# Side-chain changes in a nanobody directed at Immunity protein 27

The site on Immunity protein 27 from Bacteroidota posed a mixed chemical problem. A binder had to cover aromatic and aliphatic surface, accommodate an acidic side chain on a strand, and fit against a glycine-rich loop that offered little besides backbone. All structures and binding effects described here were computed, and none was measured.

Target sequence: MEKEIIGKWIFKNGEVIPDSNCFLIKSMIKNDLKEIKVSEDGWIKQYEDKNGIIWELTYPESHLQGGGPPKLRQIK

Starting nanobody sequence: QVQLQESGGGLVQPGGSLRLSCAASGSVSGIIQPGWYRQTPGNQRELVATILSGGSTYYADSLKGRFTISRENAENTVYLQMNSLKPEDTAIYYCKYKLFDKPEFLEDYWGQGTQVTVSS

A model of the two together, with the target as the first chain:
């Protein structure tokens, strides 16, 4: 239904690890979504689910260190 | 692919110092968390020190004040300064880098290890 899933990296016992939303996004991309567009630099992707809903994958914090946790947002 | 090269290990007397370095090469964009671990025979690798993306440092409690981790971002190199060395610091020291890799998000890469021996 709604509308964005925001991944975060958490620090636990000396390790940076992905949170449950990071794993959910990865699972959706692998199992439920089909890639339909990729930006020229590869940092923004669009996917379609089986109901025709369009999702956008971004990495909002990636400018800080050349990578960051993912965000998946419904755009259509 | 990423390759990690440790250096600076060796034999040193108690009370001495060593500086370990770990240079990363290859496809090294997106380094998230460099760090140092150590391992003695029959035991699991234990964290020694790591640097967070914001530059804060984190150390294992048992090493208080004797070891310092630092990072040279322009050369993808991390250092471990080890002072006041004791025989119980004898171990194989490994560097580890945690890297960002789309869509996997985070991947761990390990060096092959460098021996540190503290003995009189």
């Amino acid at each position: 239904m709604e509308k964005e899933i925001i991944g975060k990296w958490i620090f636990k016992n000396g390790e940076v690890i992905p949170d449950s939303n990071c794993f959910l996004i990865k699972s959706m991309i692998k199992n439920d979504l089909k890639e339909i567009k990729v930006s020229e630099d590869g940092w923004i992707k669009q996917y379609e689910d089986k109901n025709g809903i369009i999702w956008e994958l971004t990495y909002p914090e990636s400018h800080l260190q050349g990578g960051g946790p993912p965000k998946l947002r419904q755009i259509k | 692919q990423v390759q990690l090269q440790e250096s600076g290990g060796g034999l040193v007397q108690p009370g001495g110092s060593l500086r370990l370095s770990c240079a990363a090469s290859g496809s090294v964009s997106g380094i998230i968390q460099p760090g140092w671990y150590r391992q003695t025979p029959g035991n699991q690798r234990e964290l020694v020190a790591t640097i967070l993306s914001g530059g804060s440092t984190y150390y294992a409690d048992s090493l208080k004040g004797r070891f310092t981790i630092s990072r040279e971002n322009a050369e993808n190199t991390v250092y471990l300064q080890m002072n006041s060395l004791k025989p119980e610091d004898t171990a194989i020291y490994y560097c580890k880098y945690k890297l960002f890799d789309k869509p996997e998000f985070l991947e761990d890469y390990w060096g092959q290890g460098t021996q540190v021996t503290v003995s009189s």

Residues were numbered sequentially along each chain, without an antibody numbering scheme. Every change was made in the nanobody and compared with the parent sequence, the best design up to that round.

In the starting model, nanobody CDR3 lay against target Trp9, Trp43 and Tyr59, while CDR2 covered target Phe11. Nanobody Lys96 and Lys98 formed salt bridges with target Glu15, which also hydrogen-bonded to framework Tyr37 and lay near the like charge of nanobody Asp108.

## Round 1: L52F + L106F

Leu52 in CDR2 rested on target Phe11, and Leu106 in CDR3 on target Trp9, Val16 and Ile17. Replacing both with phenylalanine was expected to reduce affinity, and the parent sequence was kept. No reliable binding geometry emerged; one or both rings may have been too bulky.

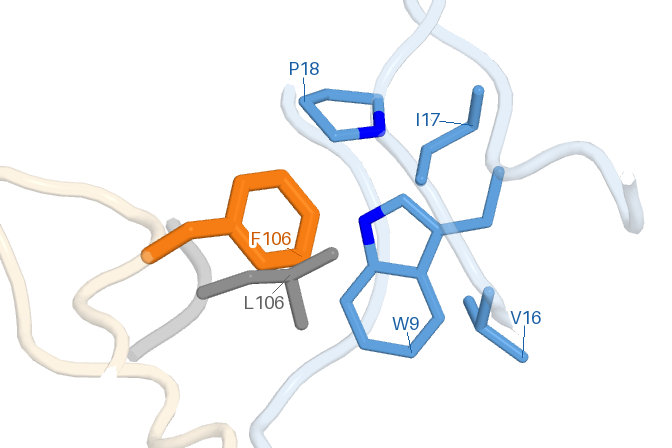
L106F is shown with target Trp9, Val16, Ile17 and Pro18, with the old side chain gray, the new one orange and target residues blue. Here and below, any dashes link polar atoms that lie close in one sampled model; only those that persist from model to model count as bonds in the text.

## Round 2: I32V + F105W

Ile32 in CDR1 touched target Trp9 and Gln65, while Phe105 in CDR3 touched target Lys26. The pair was expected to enhance affinity and entered the parent sequence.

Val32 now met target Val16 and Gly66. Trp105 spread across target Cys22, Ile25, Lys26, Tyr59 and Pro70 and hydrogen-bonded to Tyr59. The indole's broad face and NH donor plausibly suited this largely nonpolar patch, although neither change was tested alone.

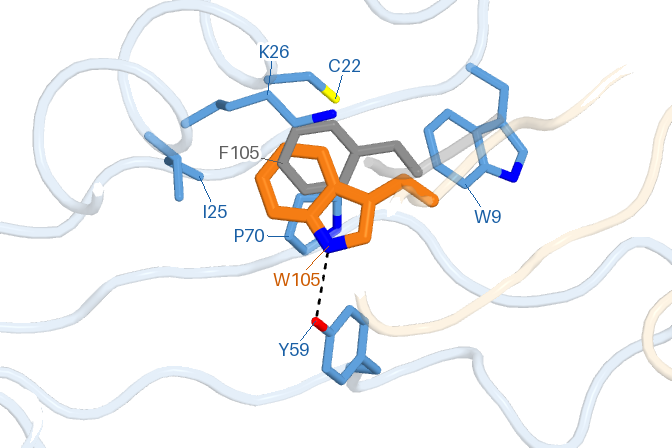
F105W is shown with target Cys22, Ile25, Lys26, Tyr59 and Pro70.

## Round 3: K98W + K102D

In CDR3, Lys98 paired with target Glu15 and touched Val16. Lys102 lay on target Trp43, hydrogen-bonded to the Asp41 backbone, and bonded to Tyr59 through its own backbone. These changes were expected to reduce affinity sharply and were dropped. The complex could not be modelled with confidence, but losing a salt bridge and placing an acid near target Asp41 were both plausible costs.

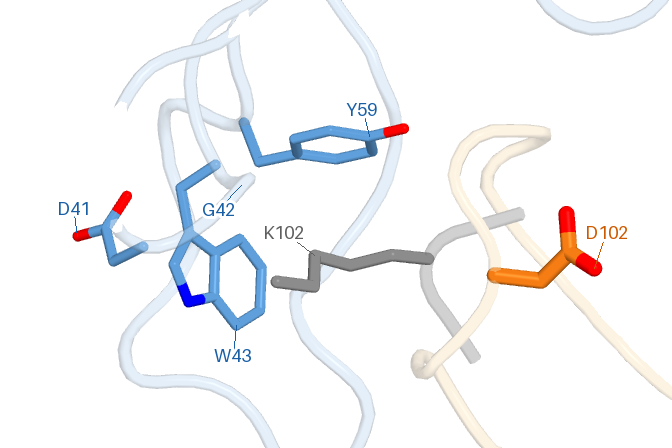
K102D is shown with target Asp41, Gly42, Trp43 and Tyr59.

## Round 4: L106F

Nanobody Leu106 now contacted target Trp9, Val16, Ile17 and Pro18. Phenylalanine alone was expected to reduce affinity, so leucine stayed. Although the binding geometry was uncertain, this single change suggested that the patch accommodated a branched aliphatic group better than a larger, flat ring.

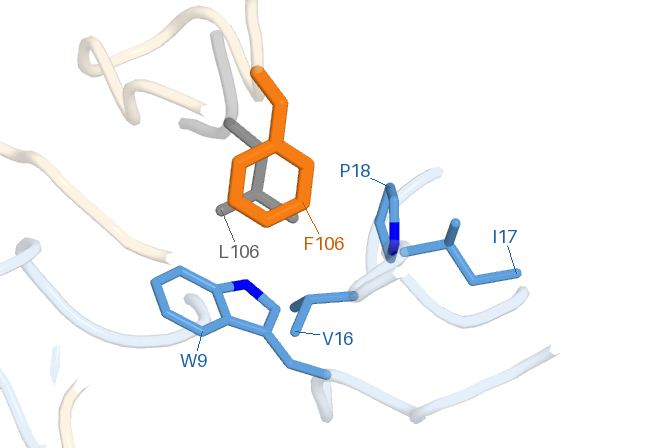
L106F is shown with target Trp9, Val16, Ile17 and Pro18.

## Round 5: V32H + W105L

Nanobody Val32 sat against target Val16 and Gly66, and Trp105 covered the patch between target Cys22 and Tyr59. With histidine and leucine in their places, a large reduction in affinity was expected, and neither was retained. No dependable model resulted. Leucine lacked the indole's area and donor, while histidine may have been too large or polar.

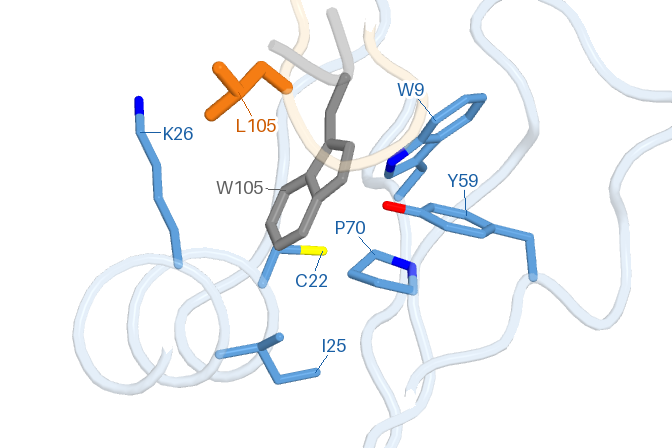
W105L is shown with target Cys22, Ile25, Lys26, Tyr59 and Pro70.

## Round 6: L52I + W105Q

This round altered nanobody Leu52, on target Phe11, and Trp105, hydrogen-bonded to target Tyr59. The variant was expected to reduce affinity and was set aside.

Ile52 still touched Phe11, but Gln105 reached only target Lys26, and nanobody Val32 exchanged target Gly66 for Trp9. Lost packing and hydrogen bonding at position 105 offered the likeliest explanation, though that change was not isolated.

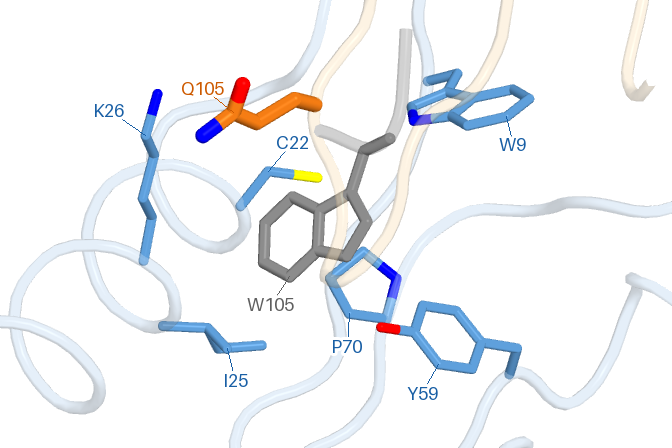
W105Q is shown with target Cys22, Ile25, Lys26, Tyr59 and Pro70.

## Round 7: T50L + W105D

Thr50 in CDR2 only grazed target Phe11 and Gly14, whereas Trp105 lay across the target's Cys22–Lys26 helical face. The substitutions were expected to reduce affinity greatly, leaving the parent sequence in place. The variant had no trustworthy placement. Aspartate probably suited the nonpolar surface poorly despite nearby Lys26; the effect of Leu50 remained unknown.

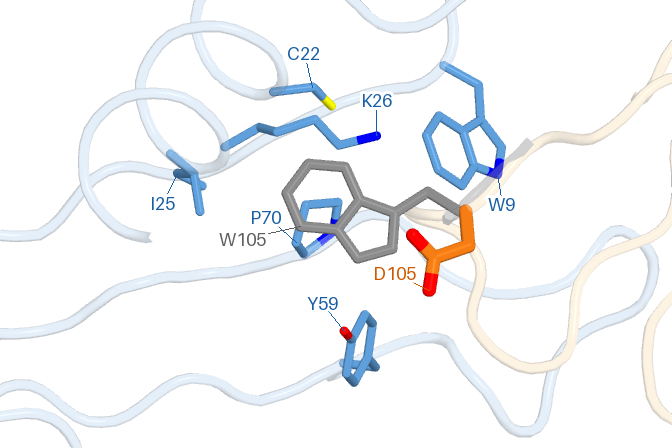
W105D, overlaid on the earlier design's pose, is shown with target Cys22, Ile25, Lys26 and Tyr59.

## Round 8: L52F + L106F

The first round's pair was applied to the current parent sequence, where Leu52 met target Phe11 and Leu106 met target Trp9 and Val16 through Pro18. It was expected to reduce affinity sharply and was discarded. The geometry was unresolved, but the drop exceeded that for L106F alone, suggesting an added cost from Phe52.

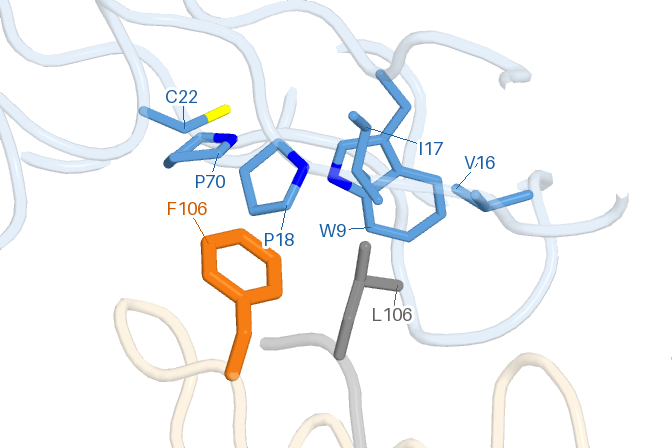
L106F is shown with target Trp9, Val16, Ile17 and Pro18.

## Round 9: T50V + F100L

Nanobody Thr50 brushed target Phe11 and Gly14, and Phe100 in CDR3 nestled among target Trp9, Trp43, Tyr59 and Gly67. A steep reduction in affinity was expected, so both original residues stayed. No convincing complex was obtained. Leucine may have filled the aromatic pocket poorly, although losing the threonine hydroxyl could also have mattered.

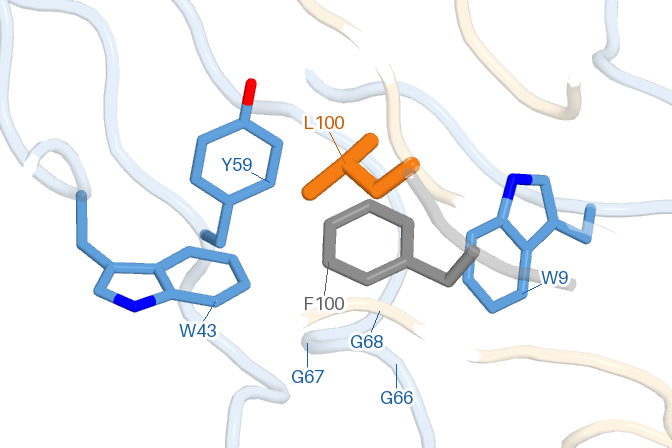
F100L is shown with target Trp9, Trp43, Tyr59 and Gly67.

## Round 10: I31S + F100Y

Ile31 in CDR1 made marginal contact with target Gly66, and Phe100 occupied the target's aromatic pocket. Together the changes were expected to reduce affinity greatly and were not adopted. With the placement uncertain, a lack of room or partners for the tyrosine hydroxyl was only one possible cause.

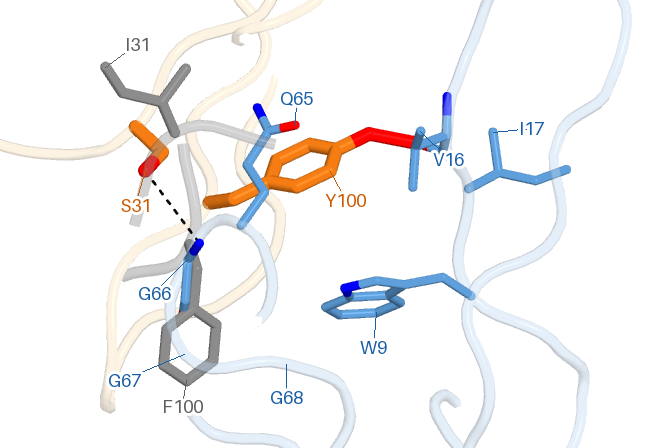
F100Y + I31S is shown with target Trp9, Gln65, Gly66, Gly67 and Gly68.

## Round 11: Q33Y + K102W

Gln33 in CDR1 hydrogen-bonded to the backbone of target Gly14 and Val16 and lay against Glu15 and Val16. Nanobody Lys102 contacted target Asp41, Trp43 and Tyr59. Introducing both aromatics was expected to reduce affinity severely, and the parent sequence stood. Modelling gave no firm arrangement, but tyrosine probably could not reproduce the glutamine amide's bonds.

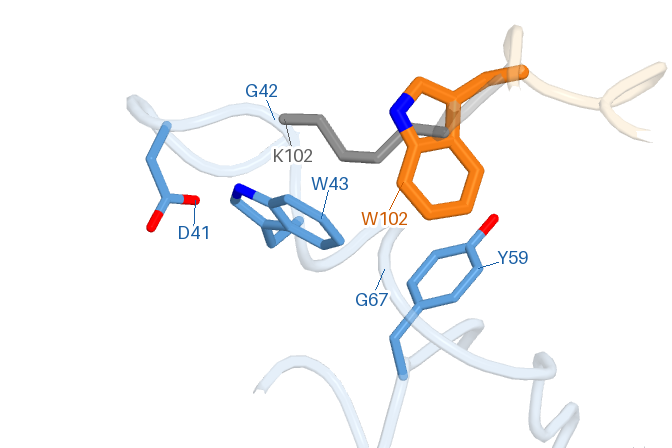
K102W is shown with target Asp41, Gly42, Trp43 and Tyr59.

## Round 12: F100R + W105F

Nanobody Phe100 and Trp105 both touched target Tyr59, from neighbouring patches. This combination was expected to reduce affinity by a wide margin and was dropped. No reliable structure resulted. Arginine likely introduced an unpaired charge among the target's rings, while returning to Phe105 gave up the indole.

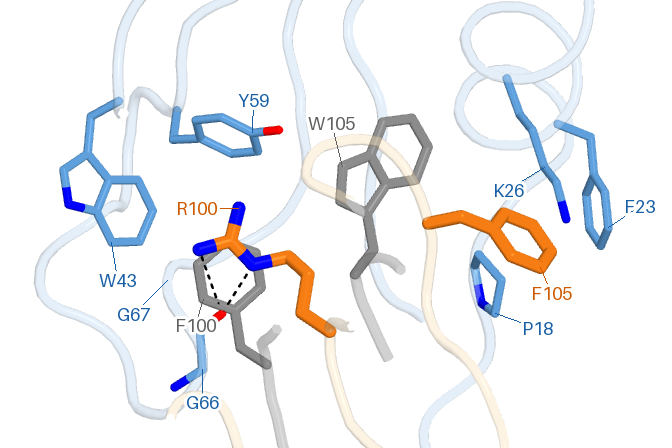
F100R + W105F is shown with target Lys26, Trp43, Tyr59 and Gly67.

## Round 13: Q33M + F100Y

Nanobody Gln33 bonded to the backbone of target Gly14 and Val16, and Phe100 met target Trp9, Trp43, Tyr59 and Gly67. A large reduction in affinity was expected, and neither change was kept. The binding mode was undefined. Methionine lacked the amide's bonding groups, and Tyr100 again came under suspicion without being isolated.

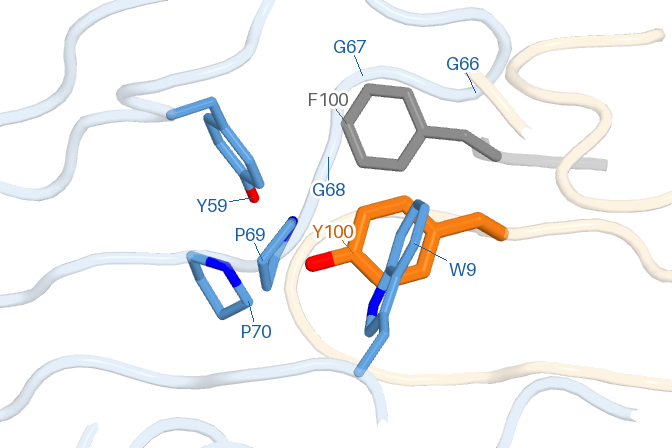
F100Y is shown with target Trp9, Tyr59, Gly67 and Gly68.

## Round 14: K98N + W105Y

Nanobody Lys98 formed a salt bridge with target Glu15, and Trp105 hydrogen-bonded to target Tyr59. Their replacement was expected to reduce affinity sharply and went no further. No secure geometry was found. Asparagine could not balance the acid's charge, and tyrosine may have matched the indole's shape poorly.

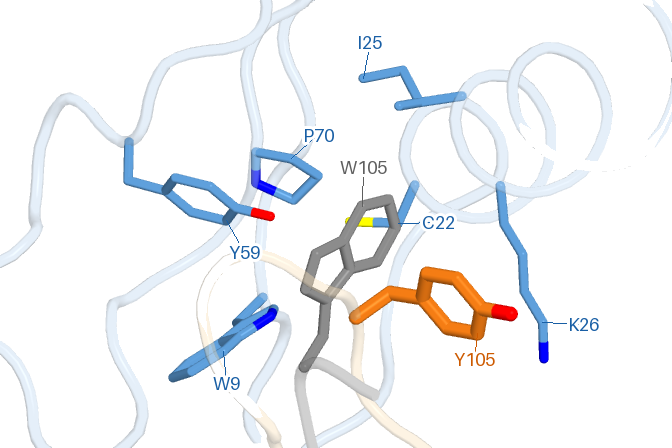
W105Y is shown with target Cys22, Ile25, Lys26, Tyr59 and Pro70.

## Round 15: L52R + L106Y

Nanobody Leu52 covered target Phe11, and Leu106 covered target Trp9 and Val16 through Pro18. The leucines were retained, because the variant was expected to reduce affinity greatly. Its contacts could not be assigned, but both replacements brought bulk and polarity to nonpolar surfaces.

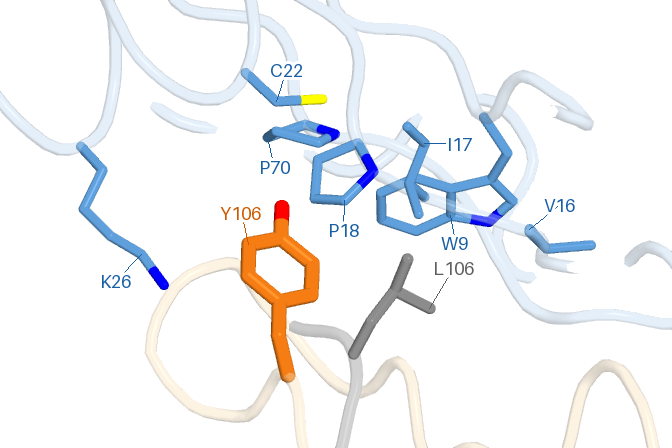
L106Y, overlaid on the earlier design's pose, is shown with target Trp9, Val16, Ile17 and Pro18.

## Round 16: G30N + K102P

Gly30 in CDR1 had no persistent target contact, while Lys102 engaged target Asp41, Trp43 and Tyr59. These changes were expected to enhance affinity, and both joined the parent sequence.

Asn30 reached target Gly67, and nanobody Thr50 settled onto target Phe11. Pro102 kept the Trp43 contact but lost the lysine's hydrogen bonds. Added packing or a stiffer CDR3 may have compensated; the two contributions could not be separated.

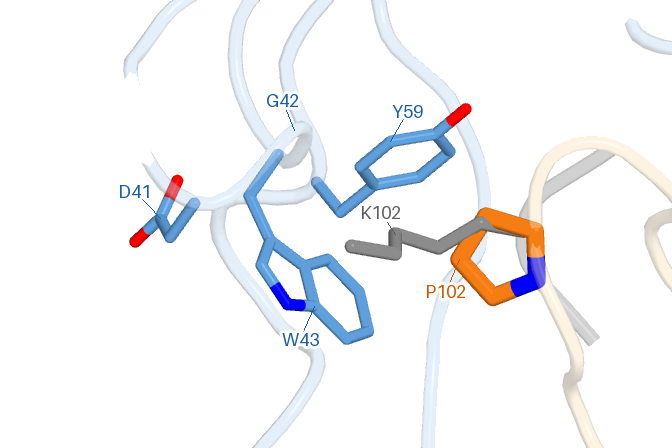
K102P is shown with target Asp41, Gly42, Trp43 and Tyr59.

## Round 17: K96Q + F100I

Lys96 in CDR3 paired with target Glu15, and Phe100 touched target Trp9, Trp43, Tyr59, Gly67 and Gly68. The changes were expected to reduce affinity steeply and were discarded. No credible arrangement emerged; removing either the salt bridge or the ring could have been responsible.

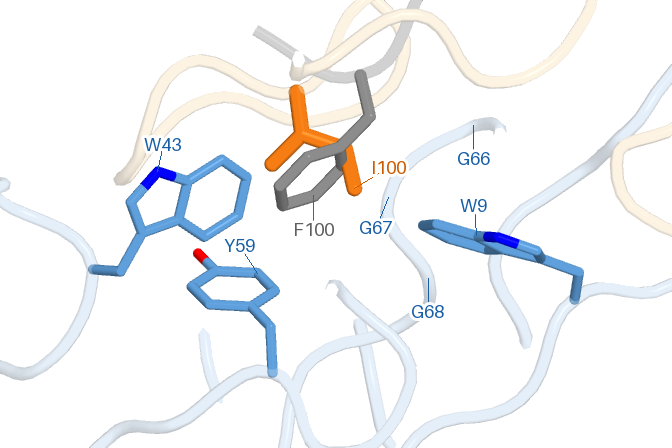
F100I is shown with target Trp9, Trp43, Tyr59, Gly67 and Gly68.

## Round 18: P103A

Pro103 in CDR3 made only glancing contact with target Lys45. Alanine was expected to enhance affinity greatly and was carried forward.

Ala103 itself had no lasting target contact. However, nanobody Pro102 gained packing and a backbone hydrogen bond with target Tyr59, and Ser53 in CDR2 bonded to the target Leu64 backbone, while Leu106 lost target Val16. Relaxing the rigid Pro102–Pro103 segment probably let the nanobody seat more closely.

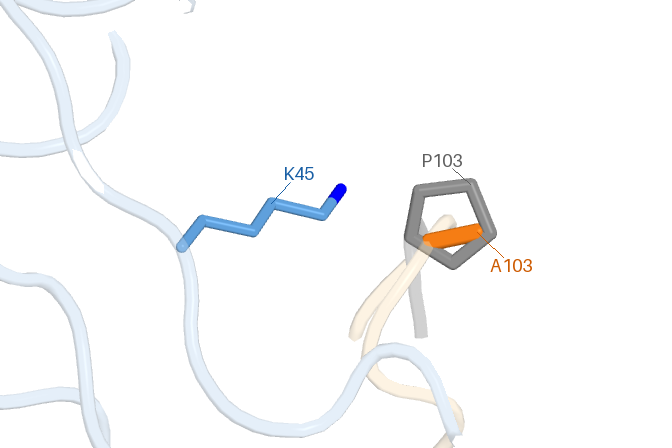
P103A is shown with target Lys45.

## The resulting design

The best design carried G30N + I32V + K102P + P103A + F105W. Its interface was modelled with confidence, and it was expected to enhance affinity greatly over the starting nanobody.

Final nanobody sequence: QVQLQESGGGLVQPGGSLRLSCAASGSVSNIVQPGWYRQTPGNQRELVATILSGGSTYYADSLKGRFTISRENAENTVYLQMNSLKPEDTAIYYCKYKLFDPAEWLEDYWGQGTQVTVSS

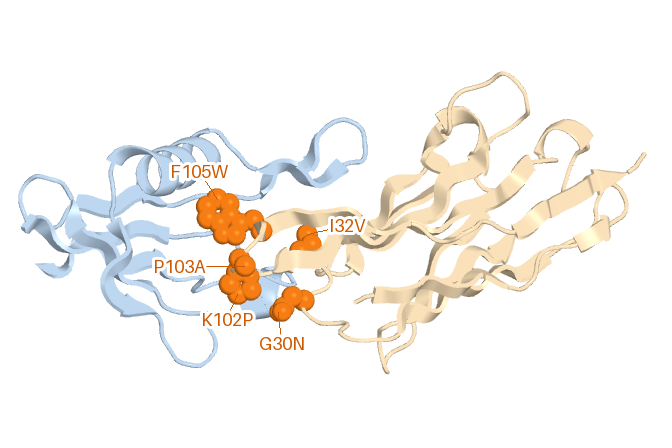
The whole final complex is shown with the target pale blue, the nanobody pale orange and side chains that differ from the start as orange spheres.

## What the predictions favored at this site

The predictions favored a hydrophobic CDR3 with specific shapes: Phe100 among target Trp9, Trp43 and Tyr59, Trp105 between the target's Cys22–Lys26 helix and Tyr59, and Leu106 against target Trp9 and Ile17. Nanobody Pro102 suited target Trp43 and Tyr59, and did best when followed by alanine.

Around target Glu15, they favored keeping nanobody Lys96 and Lys98, with the Gln33 amide bonding to the adjacent target backbone. Nanobody Leu52 covered target Phe11, while the compact Asn30, Val32 and Ser53 fitted along the target's Leu64–Gly67 segment.

The changes to avoid were aromatics at nanobody position 106, bulkier residues at 52, loss of the charges at 96 and 98, and replacement of Gln33, Phe100 or Trp105. Only L106F and P103A were tested singly, so the other preferences remained inferences from paired changes and modelled contacts.